A nanobody against an NfeD-like domain, mutation by mutation

A tryptophan on a beta strand was the landmark of the site studied here, offering a broad aromatic face for a binder to rest against. The target was an NfeD-like C-terminal domain-containing protein from Oscillatoriales, possibly just one domain of it, and the binder was a nanobody. All structures and binding effects were model predictions, so experiments might tell a different story.

Target sequence: MISWFKRSDQPNHMFTCSSVQLFPTAVPGTVAEAICPGQTGWVKCQGSFWKAKLYNSSGEITLEPNQTIRAVGREGITLLVIAES

Starting nanobody: QVQLQESGGGLVQAGGSLRLSCAVSGSISTIYFDDWYRQAPGKQRELVASLMNGRVAFYADSVKGRFTITRDNAKNTVYLQMNSLKPEDTAVYYCHALVTLSPDDDDYYEYWGQGTQVTVSS

A model of the two together, with the target as the first chain:
């Protein structure tokens, strides 16, 4: 049976939006651009800027610039973050 | 045009060591993640080690303390040093990278190597 799957050489279409990989150890960072519920923002982490979104948020939390966060995983190259608290 | 090529696999006795290499050819801009996966016969492919932005390494519990992932930026090569090898480490090992090809490109690309066999005898 021939599969109609999209290939791995199709960036941003198949692989990075659908799989979550959790880090065994959280990585600290700071918010660069606000992260609103259900939306991506930006963080500075490990010397670089990364797109980021909330991990398992309660739906009303917004992370504001300069706020300390922890990256707990990734979905593709988008970091999954929680507030440092 | 970007290609990942593994080398360094082979046969080794339990307790031994191997170093796997993954050479990256072609033009890339940024490497977000360098990863090593493995797949044993009859099992699902599993993440073994991941290197975030060349700075922070993550490991599966089964290999932590025994395996080390590093990157040599000058040679554009990722390594997996495997020490204290056990028969359960027997698998095909695949290198994997998430990269951008241009500084102005907001797309990223996923590349896989072809795999290298590691066999650990008891």
């Amino acid at each position: 049976m021939i599969s109609w799957f999209k290939r791995s050489d199709q960036p941003n279409h198949m692989f990075t939006c659908s799989s979550v990989q959790l880090f065994p150890t959280a990585v600290p960072g700071t918010v660069a651009e606000a992260i609103c519920p259900g939306q991506t923002g930006w963080v500075k982490c490990q010397g670089s800027f990364w797109k980021a979104k909330l991990y398992n948020s309660s739906g009303e939390i917004t992370l504001e610039p300069n706020q300390t966060i922890r990256a707990v995983g990734r979905e593709g190259i988008t970091l999954l973050v929680i507030a440092e608290s | 045009q970007v290609q990942l090529q593994e080398s360094g696999g082979g046969l080794v006795q339990a307790g031994g060591s191997l170093r796997l290499s993954c050479a990256v050819s072609g033009s890339i801009s940024t490497i977000y993640f360098d990863d090593w996966y493995r797949q044993a016969p009859g099992k699902q492919r599993e993440l073994v080690a991941s290197l975030m932005n060349g700075r922070v390494a993550f490991y599966a519990d089964s290999v932590k303390g025994r395996f080390t992932i590093t990157r040599d930026n000058a040679k554009n090569t990722v390594y997996l040093q495997m020490n204290s090898l056990k028969p359960e480490d027997t698998a095909v090992y695949y290198c994997h990278a998430l990269v951008t090809l241009s500084p102005d490109d907001d797309d990223y690309y996923e590349y896989w190597g072809q795999g290298t066999q590691v066999t650990v005898s008891s």

Numbering runs sequentially along each chain, not by an antibody scheme. In the starting model, the nanobody's Y32 and F33 in CDR1 and M52 and N53 in CDR2 gathered around that tryptophan, W50. CDR2 also reached target F23 and Q46, while CDR3 lay against target G76 and I77. Each design added one mutation to the reference, meaning the best sequence so far, and was compared with it.

The first design, Y108D in CDR3, reduced predicted binding. The tyrosine had rested against target I77, and the aspartate variant could not be placed reliably. A small, charged side chain was plausibly a poor partner for isoleucine.

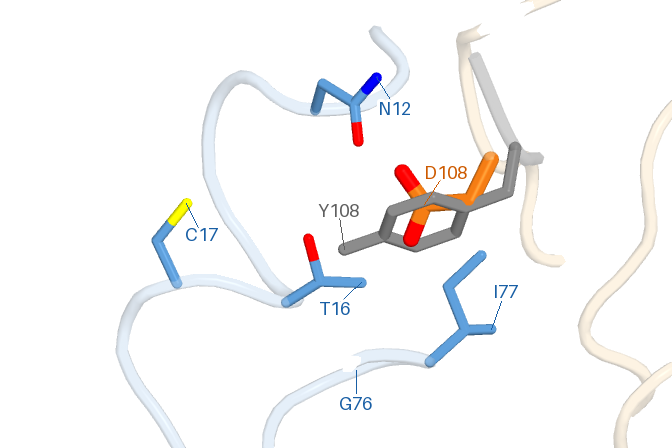
Y108D overlaid on the earlier pose near target G76 and I77, with the old side chain gray, the new one orange and target residues blue. Each close-up shows one of several predicted models, with close polar atoms joined by dashes; the description keeps to bonds found in a majority of the models.

Y108F, at the same position, also reduced predicted binding. Phenylalanine retained the ring that had met target I77 and lacked only the hydroxyl. No dependable pose emerged, and the original contact did not explain why that group should matter.

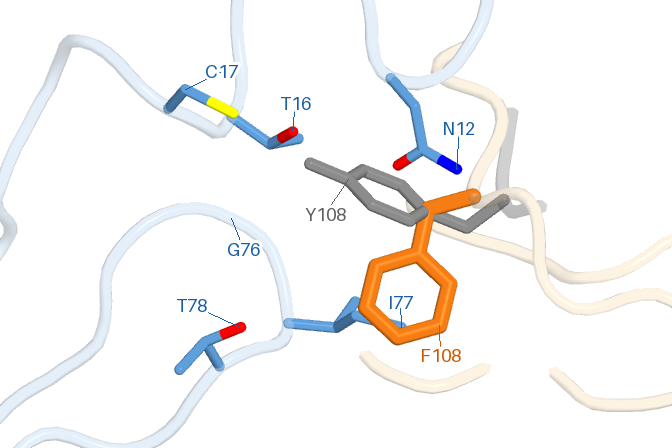
Y108F overlaid on the earlier pose, beside target G76, I77 and T78.

With M52L in CDR2, predicted binding was reduced. Methionine had nestled among target F23, W50 and L79, whereas the leucine complex was uncertain. Both residues are hydrophobic, so shape was the likelier issue: a flexible, unbranched chain can follow a surface that a branched one cannot.

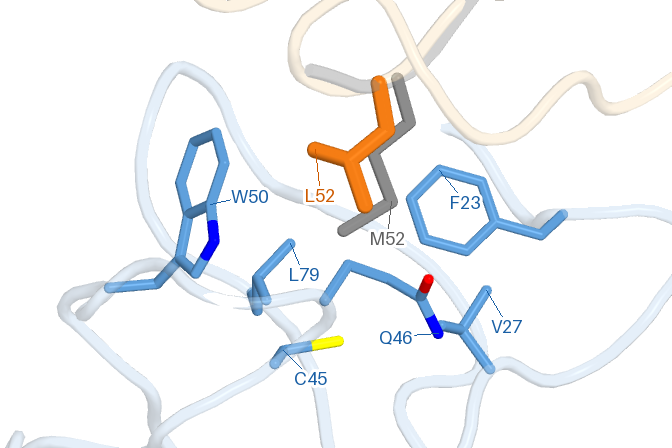
M52L among target F23, W50 and L79.

V56R in CDR2 improved predicted binding and became the reference. Valine had touched only target Q46. Arginine kept that contact, lay along target V27 and hydrogen-bonded to T25, while its backbone bonded to Q46. Its long stem and polar tip seemed to suit this mixed surface.

The nanobody also shifted. Its D106 gained a salt bridge to target K51, while its D35 lost one to target R74, and hydrogen bonds from its Y37 to target Q21 and its N53 to target S48 disappeared. The improvement may therefore have reflected the whole rearrangement.

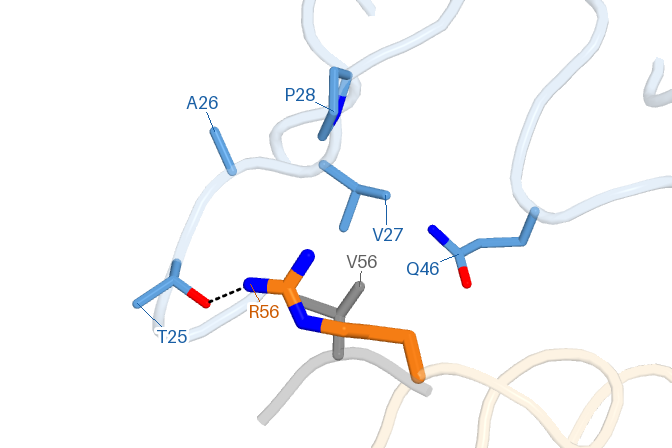
V56R beside target T25, V27 and Q46.

Next door, R55K reduced predicted binding relative to the new reference. Arginine had both leaned on target Q46 and hydrogen-bonded to its backbone, but lysine kept only the bond. As the pose moved, binder R56 lost its backbone bond to Q46, and binder Y109 met target K6. Preserving the positive charge was apparently not enough.

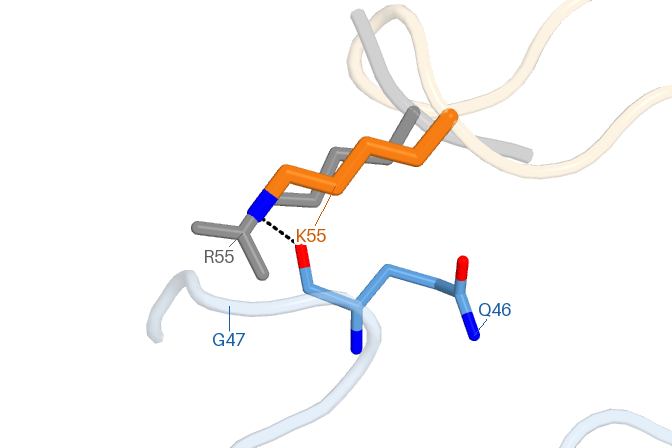
R55K near target Q46 and G47.

Predicted binding was also reduced by N53Q in CDR2. Both amides lay against target W50, but the longer glutamine hydrogen-bonded to target S48 instead of the Q46 backbone. The shifted nanobody regained the D35 salt bridge, yet its M52 left target F23 and its R56 lost the bond to target T25. One extra methylene may have pushed the loop out of register.

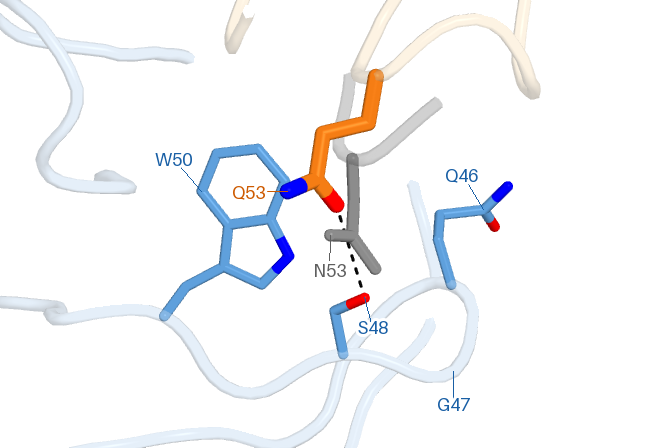
N53Q with target Q46, S48 and W50.

F58L in CDR2 left predicted binding essentially unchanged and was not kept. Leucine touched target F23, P24 and V27, just as phenylalanine had, suggesting that an aromatic ring was not essential. Changes elsewhere may have balanced out: binder D35 and Y37 recovered their polar contacts, while M52 and R56 gave up some of their hold on the target.

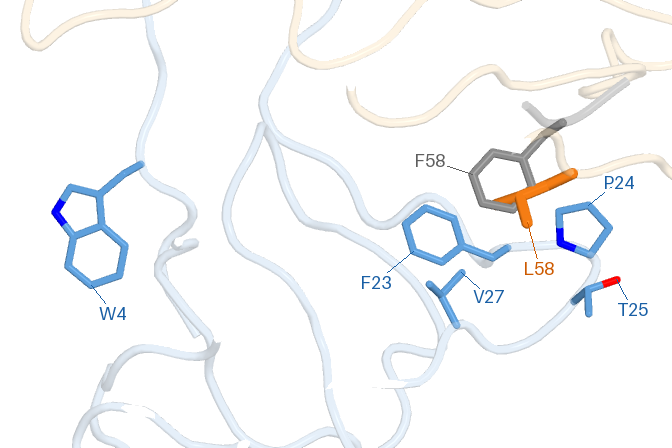
F58L against target F23, P24 and V27.

R56L reduced predicted binding. Leucine still covered target V27 and Q46, but the hydrogen bonds to T25 and Q46 were gone, and the altered pose lacked the salt bridge from binder D106 to target K51. Together with the earlier valine, this suggested that hydrophobic contact supplied only part of what arginine offered.

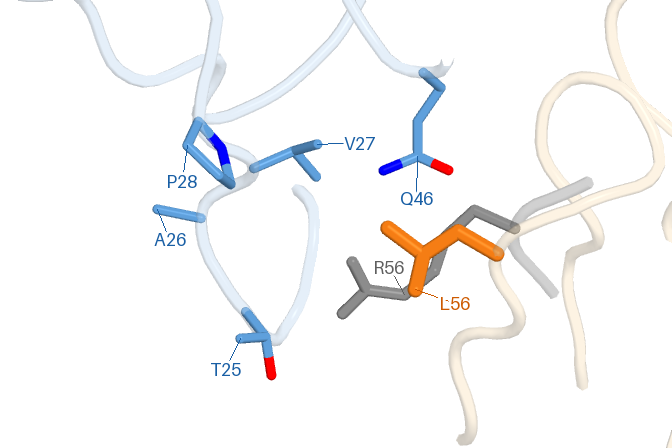
R56L beside target T25, V27 and Q46.

When Y108F was tried again, now alongside V56R, predicted binding was reduced. Tyrosine in the reference spanned target G76 and I77, whereas phenylalanine reached only I77. The nanobody moved, regaining the polar contacts of D35 and Y37 but losing the D106 salt bridge and the R56 backbone bond. The hydroxyl perhaps helped position CDR3, although no hydrogen bond from it was seen.

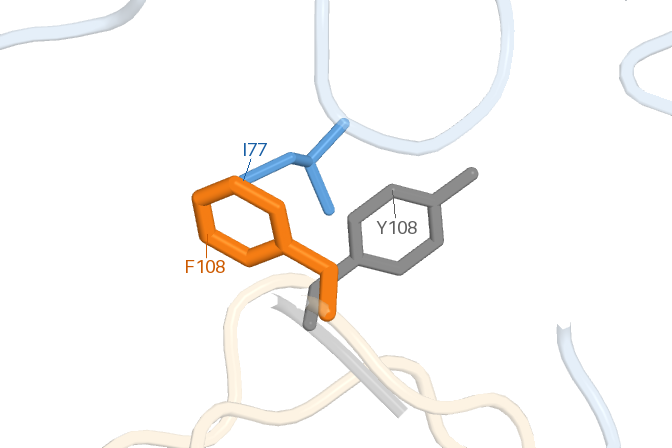
Y108F near target I77, with the earlier binder overlaid on the new pose.

The CDR3 mutation L98N reduced predicted binding as well. Asparagine stayed against target I77, as leucine had, and added a hydrogen bond to target R74. The binder's D35 salt bridge returned, but its D106 bridge and R56 backbone bond were lost. A new hydrogen bond need not be a net gain, since polar groups must shed water to form it.

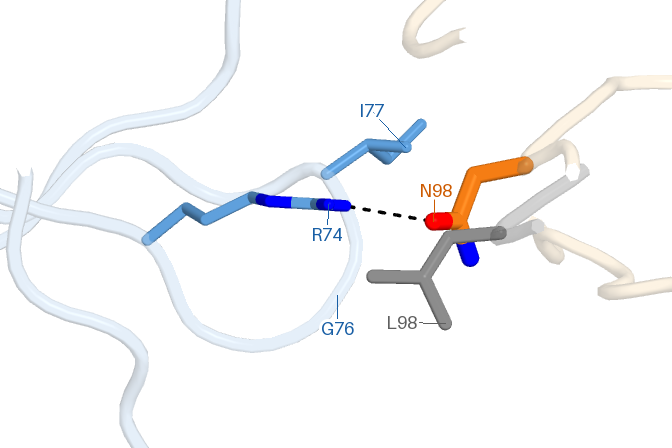
L98N with target R74, G76 and I77.

Y108D, revisited with V56R present, reduced predicted binding once more. Aspartate touched target I77 but not G76, which binder L98 now contacted, and the D35 salt bridge reappeared. In both backgrounds, then, tyrosine was preferred to either a bare ring or a small acid.

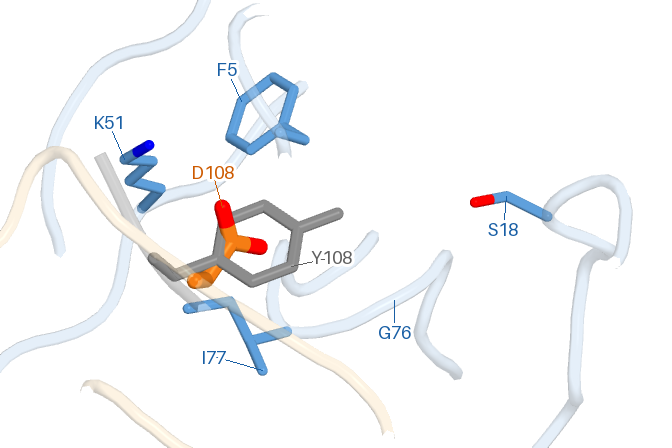
Y108D near target K51, G76 and I77.

D35K reversed a charge in CDR1 and greatly reduced predicted binding. The aspartate had only grazed target R74 in the reference, and the lysine variant had no trustworthy placement. Repulsion between lysine and R74 was a reasonable inference. A position that makes little contact can still restrict what may be put there.

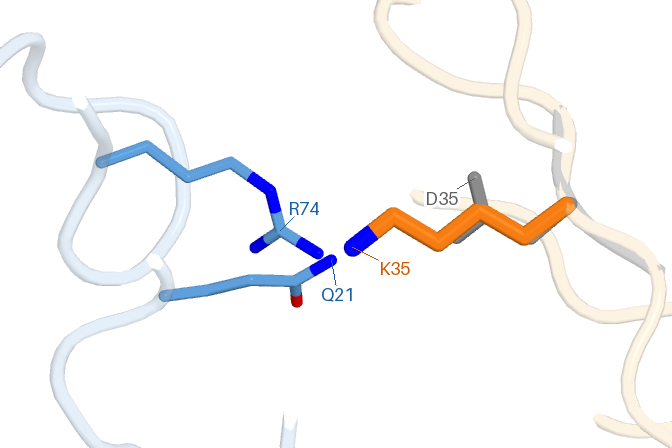
D35K overlaid on the earlier pose, near target Q21 and R74.

With T30R in CDR1, predicted binding was greatly improved, and this design, which retained V56R, became the reference. Threonine had made no lasting contact, whereas arginine reached the backbone of target F49 and formed a hydrogen bond. The pose adjusted, restoring the bond from binder N53 to target S48. The longer side chain probably helped secure the nanobody along the strand carrying W50.

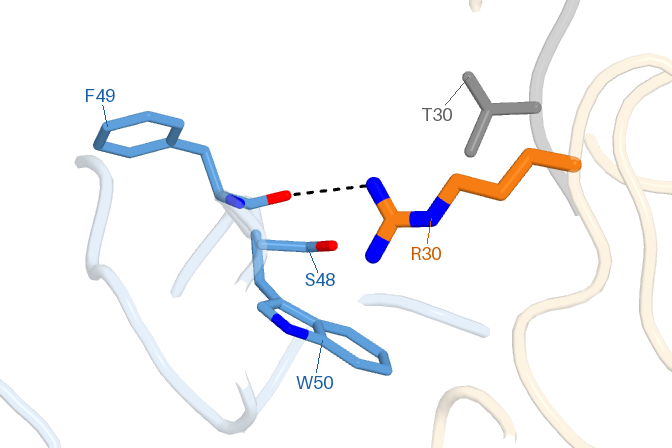
T30R beside target S48, F49 and W50.

Predicted binding was about the same after D107Q in CDR3, so the reference stood. Neither aspartate nor glutamine engaged the target consistently, which probably explained why removing the charge mattered so little.

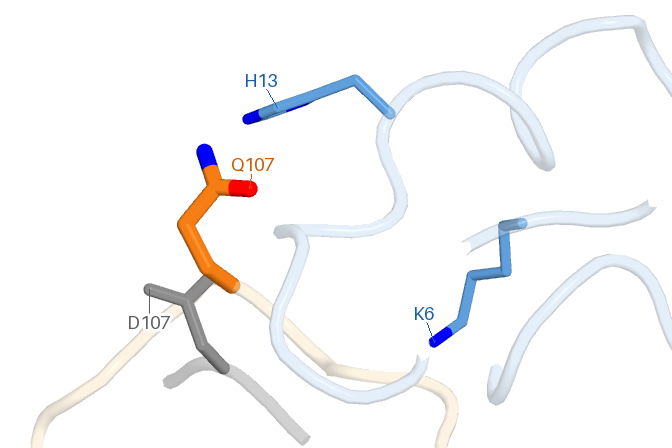
D107Q with target K6 and H13.

F58A sharply reduced predicted binding. Alanine retained contact with target P24 but could not reach F23 or V27, and binder R56 lost its bond to target T25. Since leucine had been tolerated in the previous reference, this position appeared to need hydrophobic bulk more than aromaticity.

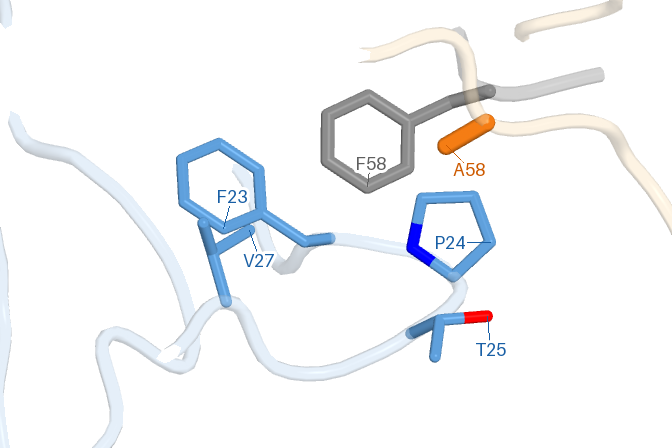
F58A near target F23, P24, T25 and V27.

M52Y left predicted binding much reduced. In the reference, methionine fitted among target F23, V27, Q46, W50 and L79, but the tyrosine complex could not be modelled with confidence. A rigid ring may have been too large for this space. Taken with the leucine result, that pointed to a need for a slender, adaptable side chain.

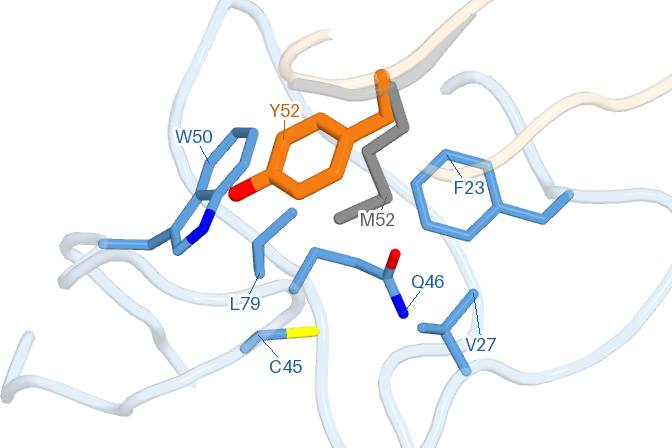
M52Y overlaid on the earlier pose, among target F23, V27, Q46, W50 and L79.

The best design overall combined T30R and V56R. Its predicted binding was greatly improved over the start, and its interface was modelled with confidence.

Final nanobody: QVQLQESGGGLVQAGGSLRLSCAVSGSISRIYFDDWYRQAPGKQRELVASLMNGRRAFYADSVKGRFTITRDNAKNTVYLQMNSLKPEDTAVYYCHALVTLSPDDDDYYEYWGQGTQVTVSS

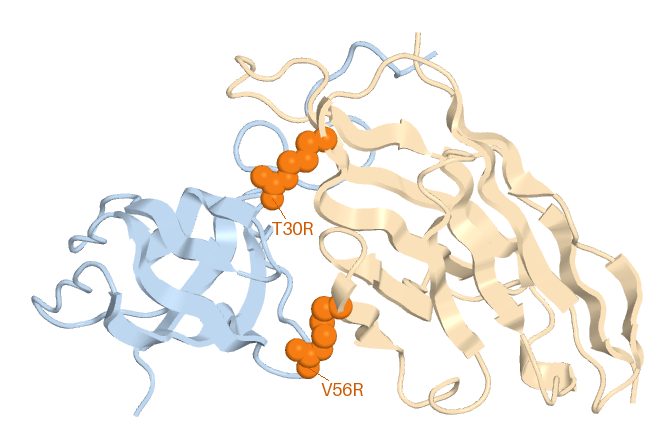
The final complex, with the target pale blue, the nanobody pale orange and the T30R and V56R side chains as orange spheres.

For this target, the predictions favored a closely fitted hydrophobic center. The binder's aromatic Y32 and F33 and flexible M52 surrounded target W50, while position 58 needed a sizeable nonpolar side chain, phenylalanine or leucine, over target F23, P24 and V27. Against target I77, tyrosine at 108 and leucine at 98 fared better than the replacements tried.

Around that center, the predictions favored hydrogen bonds made at a suitable reach: arginine at 30 for the target's F49 backbone, arginine at 56 for its T25, and arginine at 55 and the short asparagine at 53 for its Q46 backbone. Binder D106 paired with target K51, although, like Y32 and F33, it was never mutated. The changes most worth avoiding were lysine at 35 near target R74, a bulky ring at 52 and a very small residue at 58. Even conservative substitutions at 52, 53, 55 and 108 reduced predicted binding, suggesting that these positions called for a particular shape as well as a particular chemistry.